# Designing a minibinder for pathogenesis-related protein PRB1-2-like

The target is pathogenesis-related protein PRB1-2-like, from Cocoseae.

Target sequence: MKPWKFAILLVFAMTTLPSHAQNSLKDYVEAHNAARAEVGVGPMKWNSTLEAYAINYANQRAGDCQLIHSQGPYGENIYIGYGNGYSDGIDAVRYWYNEKPYYDYGSNQCLGGVDCLHYTQMVWGSSVQLGCARVQCDGSGGQYFITCNYDPPGNVEGETPY

Starting binder: MDEKSLDRIVRRLARRLFPEVDTSKFTIDQKGDFLAHIVMQHPGAARTFLDWLDELDDPEEIVERILEQYAKQN

Here is the predicted structure of the unmutated complex.
Amino acid sequence: MKPWKFAILLVFAMTTLPSHAQNSLKDYVEAHNAARAEVGVGPMKWNSTLEAYAINYANQRAGDCQLIHSQGPYGENIYIGYGNGYSDGIDAVRYWYNEKPYYDYGSNQCLGGVDCLHYTQMVWGSSVQLGCARVQCDGSGGQYFITCNYDPPGNVEGETPY
Amino acid sequence: MDEKSLDRIVRRLARRLFPEVDTSKFTIDQKGDFLAHIVMQHPGAARTFLDWLDELDDPEEIVERILEQYAKQN
Repeated sequence: MKPWKFAILLVFAMTTLPSHAQNSLKDYVEAHNAARAEVGVGPMKWNSTLEAYAINYANQRAGDCQLIHSQGPYGENIYIGYGNGYSDGIDAVRYWYNEKPYYDYGSNQCLGGVDCLHYTQMVWGSSVQLGCARVQCDGSGGQYFITCNYDPPGNVEGETPY
Repeated sequence: MDEKSLDRIVRRLARRLFPEVDTSKFTIDQKGDFLAHIVMQHPGAARTFLDWLDELDDPEEIVERILEQYAKQN
């Protein structure tokens, strides 16, 4: 098949789908699993119950776009995007992953006064299910709320992620 | 850093980097989150920016340092 015919077929598939969540879903899973592979833990799988939870919570936050945890039964990473190329799912995961230099495995602590618990949740070995959502915030001029939920929850006090 | 300085920094950075974002209604926490978003775009950069926020008193100097670092990283 010639490359331009493949590109045409891809465009048709994208335009006939009700949303691009499936591509966003793959971006979340692959980025998490790349980070997990670096530290030797098994991959996460997408979970539709966690996705539904994330969608419902993101919709609750769309009105005020505040970075507030849902305080539900799952592990949770949250992110606000402000547009200008930093508001896709991969941007949220990269932002969380950028905490890696501040996590010290030997002491199991975040160093330098910098939060690292988004990263440790991403690579938490026993957390094997993932569901995420992205919503554009109401009236905020290009802000997006992104949340990922993890089951079982990670960041258990006194335990290491791997 | 006091709330007036944080507000000034946030408004200046928004105009330069994210001109479609309206920060006028941000809570103090939202202002902090916005600043963190800008300074945390690269791994390992946060400690340097936290040091600047502690060491510098002039909001316009802090803005200029952040903008220069942001340009180098992007």

Nothing here is measured: all structures and effects on binding are computed predictions.

## Helix 2 and the target's tyrosines

What does A36Y do in helix 2 of the binder? In the starting design, our first reference, the backbone of A36 hydrogen-bonds to target Y95. Predicted affinity falls sharply. The candidate has no reliable placement on the target, so there are no contacts to explain why.

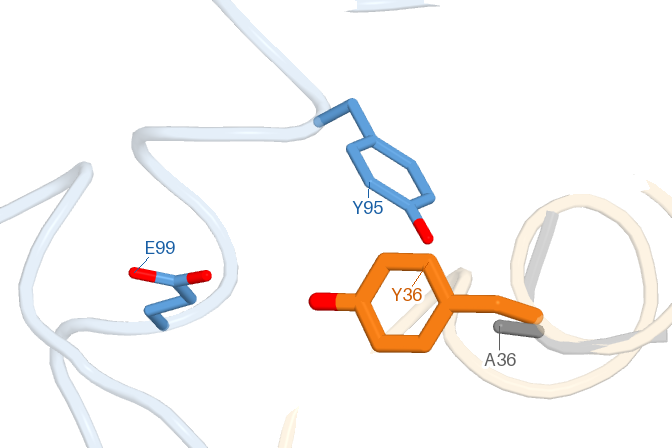
A36Y overlaid on the reference pose near target Y95 and E99, with the old side chain gray, the new one orange and target residues blue. Dashes in these pictures mark polar contacts in a single prediction; only those that persist from model to model count as bonds in the text.

How does M40I fare, one turn along? M40 lies against target Y95 and V114, and its backbone hydrogen-bonds to N98. This candidate ranks far lower. Its docking is uncertain, but branched isoleucine may lack the reach and flexibility that let methionine fit here.

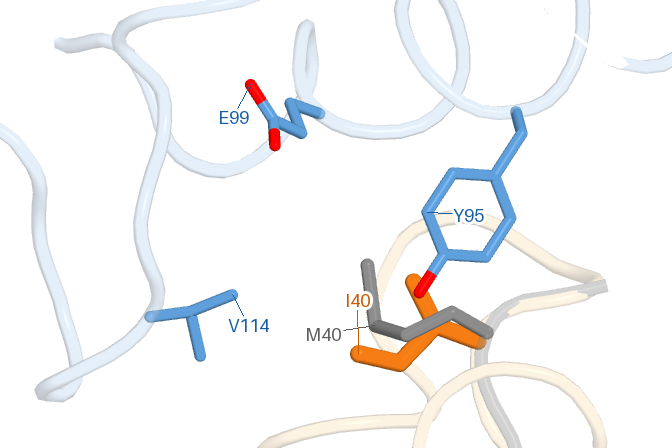
M40I overlaid on the reference pose, with target Y95, E99 and V114.

What about H37Y? H37 sits among target Y79, Y82 and Y86, hydrogen-bonding to Y79. The substitution is expected to hurt. Y37 keeps touching Y79 and Y82 and forms hydrogen bonds with the Y82 backbone and, through its own backbone, Y95. However, it leaves Y86, and binder F18 loses Y82 and G83. Accommodating the hydroxyl may disturb the surrounding packing.

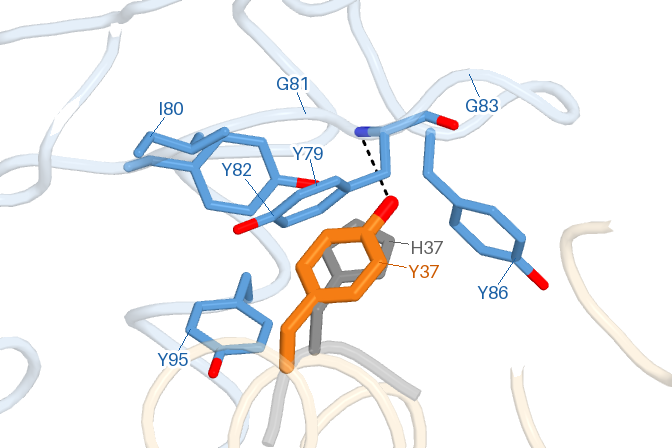
H37Y with target Y79, Y82, Y86 and Y95.

And H37F, at the same spot among those tyrosines? Predicted affinity rises, and this candidate becomes the reference. F37 touches Y79, Y82 and Y86, and its backbone hydrogen-bonds to Y95, though the side-chain bond to Y79 and binder N74's bond to Y86 are gone. The site seems to prefer a nonpolar ring to either polar one.

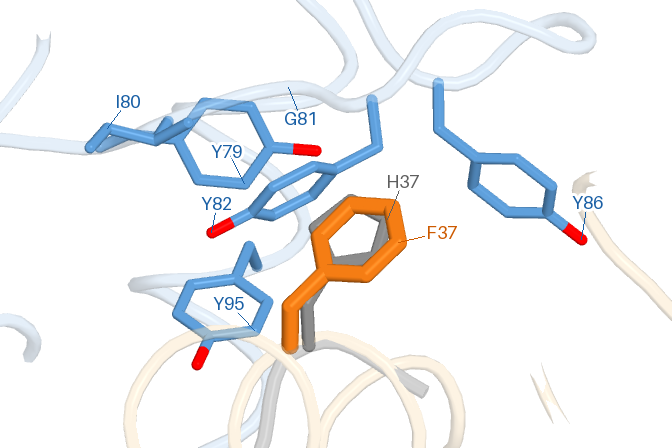
H37F with target Y79, Y82, Y86 and Y95.

What does A36Y do with F37 in place? It again replaces an alanine whose backbone bonds to target Y95. This time it is computed to be favorable, and Y36 joins F37 in the reference. The tyrosine reaches across to hydrogen-bond with the backbone of target D115. Only residue 37 differs from the earlier attempt, so the value of Y36 depends on its neighbor, perhaps because F37 seats the helix more suitably.

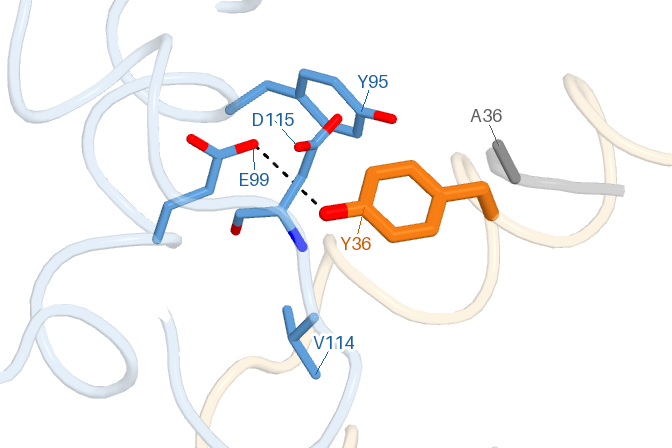
A36Y with target Y95, E99, V114 and D115.

## Helix 3 and the following loop

What happens with L50F in helix 3, where the leucine only grazes target V114? Predicted affinity is lower. F50 makes fuller contact with V114, but binder M40 loses its own contact there. The larger ring may simply displace a more useful partner.

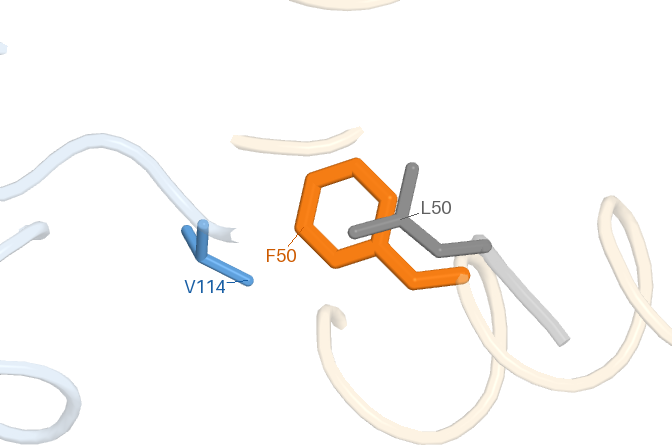
L50F beside target V114.

Does L56S matter, given that this loop leucine has no lasting contact with the target? The candidate ranks lower. S56 stays away too, while a backbone hydrogen bond to target Y102 passes from binder P43 to A46. The contacts explain little; leucine may help support the binder's fold.

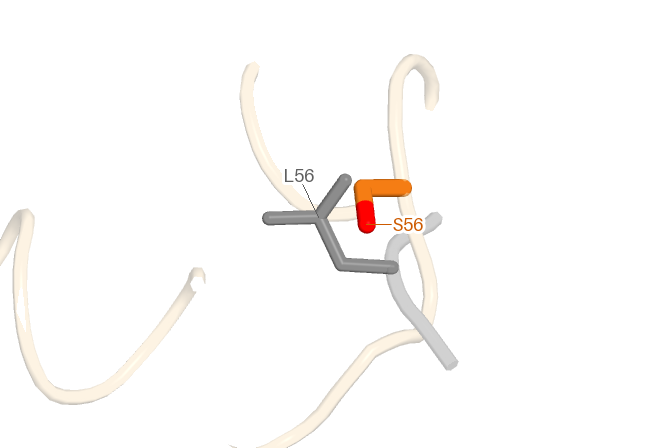
L56S, with no target residue close enough to draw.

## Around target Y82 and Y86

How does L17F play out in helix 1? L17 makes no consistent target contact in the reference. Predicted affinity drops steeply. The complex is too uncertain to interpret, though a bulky ring could disrupt the binder's internal packing.

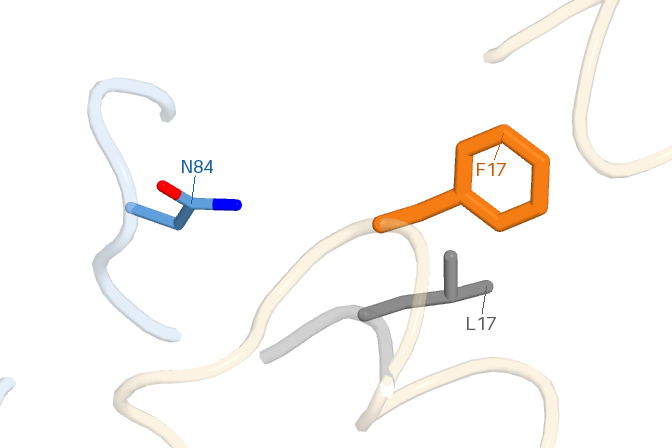
L17F overlaid on the reference pose near target N84.

What comes of F34L, in helix 2, where the phenylalanine rests against target Y82? It is computed to be strongly unfavorable. No dependable binding arrangement emerges. Leucine is still hydrophobic, so the loss suggests that the size or flat face of the ring matters.

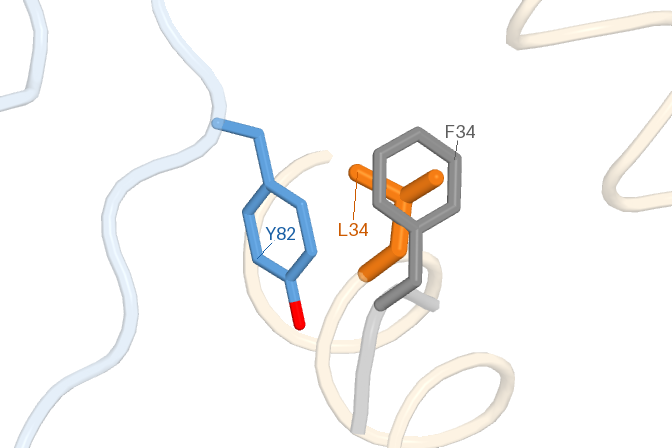
F34L overlaid on the reference pose beside target Y82.

And Q41P, late in the same helix? Q41 touches target Y86 and hydrogen-bonds to R94. The substitution is expected to hurt badly. P41 only brushes N98 and the binder shifts, gaining a bond from its Y70 to Y86 but losing Y36's bond to D115 and M40's hold on N98. Proline cannot replace glutamine's side-chain hydrogen bond and probably distorts the helix as well.

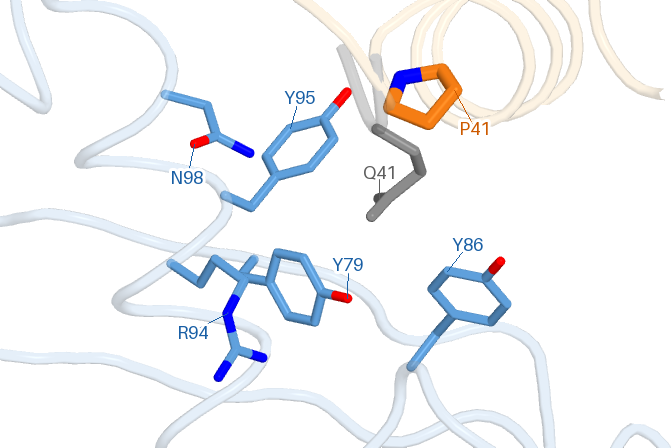
Q41P with target Y86, R94, Y95 and N98.

## Helix 2, the loops and helix 4

What do V21L, F37M and H42Q do together? V21 touches target Y82, F37 now contacts Y79, Y82, Y86 and Y95, and H42 has no regular partner. The candidate ranks much lower. The binder docks differently, with L21 against Y102 and L111, M37 against V114 and Q42 just reaching Y82. Losing the ring at 37 is a plausible cause, but the substitutions cannot be separated.

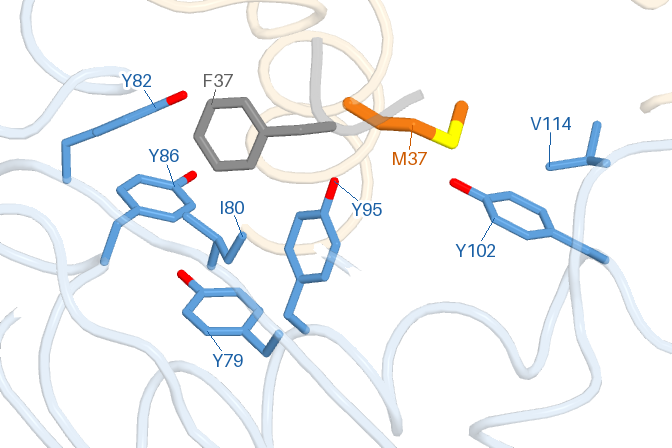
F37M with target residues including Y79, Y82, Y86, Y102 and V114.

How about F34N, F37T and Q69V? Both phenylalanines lie on the target's tyrosine patch, while Q69 in helix 4 has no stable target contact. Predicted affinity is far lower. The model cannot settle on a placement, and small polar side chains probably cover this aromatic surface poorly.

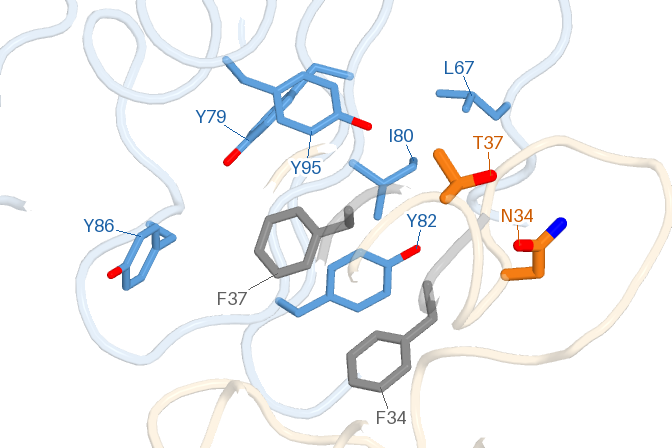
F37T and F34N overlaid on the reference pose, with target L67, Y79, Y82, Y86 and Y95.

What follows from L17Y, E20F and F26M? L17 has no steady partner on the target, E20 hydrogen-bonds to the N84 backbone, and F26 lies against Y82 and Q143. The combination is computed to be highly unfavorable. Without a trustworthy complex no single cause stands out, although a ring at 17 also fared poorly alone.

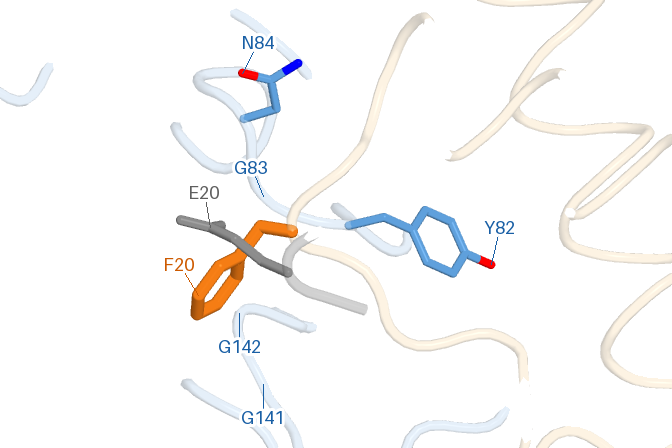
E20F overlaid on the reference pose near target Y82, N84 and G141.

What does Q69V do by itself, replacing a glutamine that does not engage the target? Predicted affinity is essentially unchanged, and the reference stays. Valine makes no lasting contact either. This points to the phenylalanine substitutions as the problem in the earlier candidate containing Q69V.

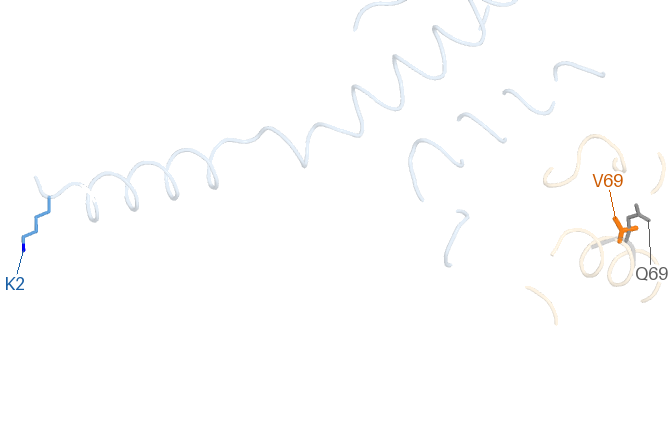
Q69V with target K2.

Where do F34L, L50G and N74R lead? F34 contacts target Y82, L50 skims V114, and the terminal N74 has no consistent contact. Predicted affinity falls a long way, and the binder's position becomes unclear. F34L did the same alone, so little can be learned about its companions, though glycine generally destabilizes helices.

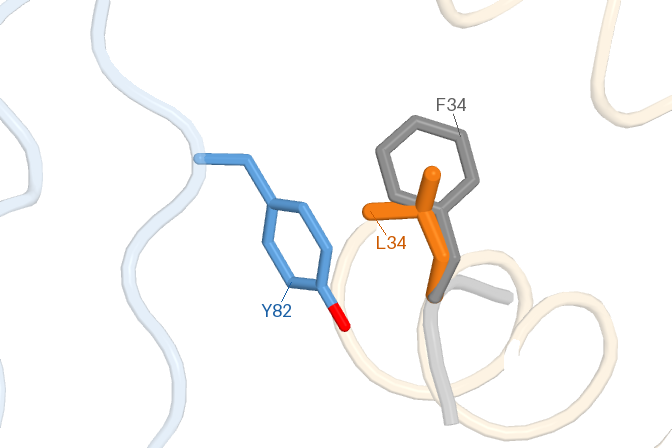
F34L overlaid on the reference pose, with target Y82.

What about E20T, at the loop glutamate that bonds to the backbone of target N84? The candidate ranks about level with the reference and is not carried forward. T20 hydrogen-bonds to the G141 backbone instead, and binder F18 picks up G83. One polar contact apparently stands in for another.

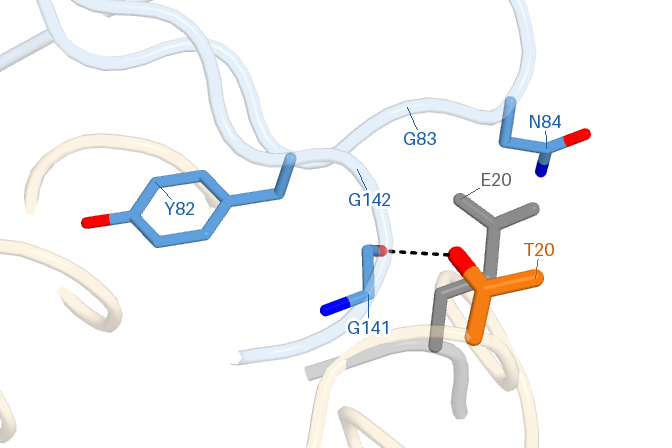
E20T with target G83, N84, G141 and G142.

What is the effect of A45K, Q69A and Y70W? A45 is in helix 3 and the others are in helix 4, and none steadily contacts the target in the reference. Predicted affinity is higher, and all three are kept. W70 lies against target Y86, while K45 and A69 make no lasting contacts and binder R47 loses a backbone bond to Y102. Tryptophan's broad ring could account for the gain, but no candidate tests it alone.

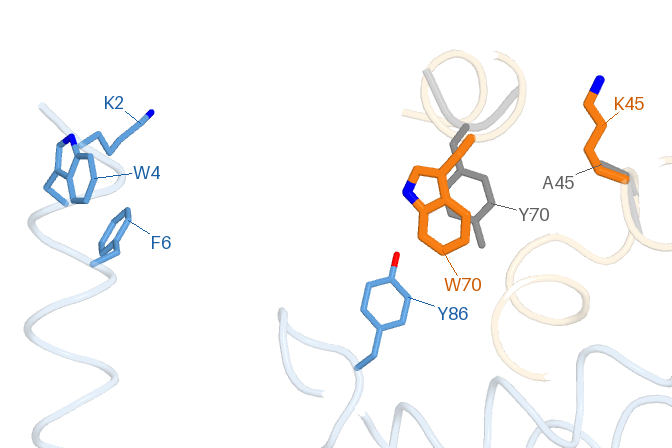
Y70W and A45K with target K2, W4, F6 and Y86.

## The whole interface

That last candidate is the best overall. It carries A36Y, H37F, A45K, Q69A and Y70W, ranks far higher than the start and has a confidently predicted interface.

Final binder: MDEKSLDRIVRRLARRLFPEVDTSKFTIDQKGDFLYFIVMQHPGKARTFLDWLDELDDPEEIVERILEAWAKQN

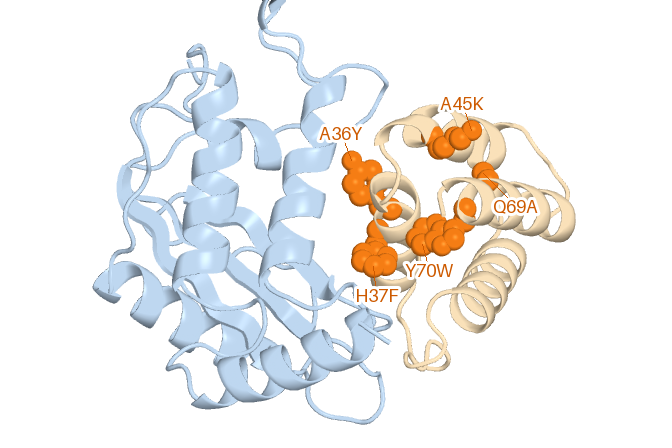
The final complex, with the target pale blue, the binder pale orange and side chains that differ from the start as orange spheres.

The predictions favor covering the target's Y79, Y82 and Y86 with aromatic side chains. The best-supported choices are phenylalanine at binder position 37, preferred over histidine and tyrosine, and phenylalanine at 34, preferred over leucine. Binder F18, V21 and F26 also surround Y82, and W70 adds contact with Y86, though their individual contributions are unresolved.

Beside that patch, the model favors flexible methionine at binder position 40, spanning target Y95, N98, E99, Y102 and V114. Polar contacts come from glutamine at 41, bonding to R94, and tyrosine at 36, bonding to the D115 backbone, with the latter expected to help only once F37 is present. Position 20 accepts glutamate or threonine, and 69 tolerates valine.

The predictions argue against isoleucine at 40, proline at 41 and phenylalanine at 17 or 50. They also favor leucine over serine at 56, even though that residue lies away from the target.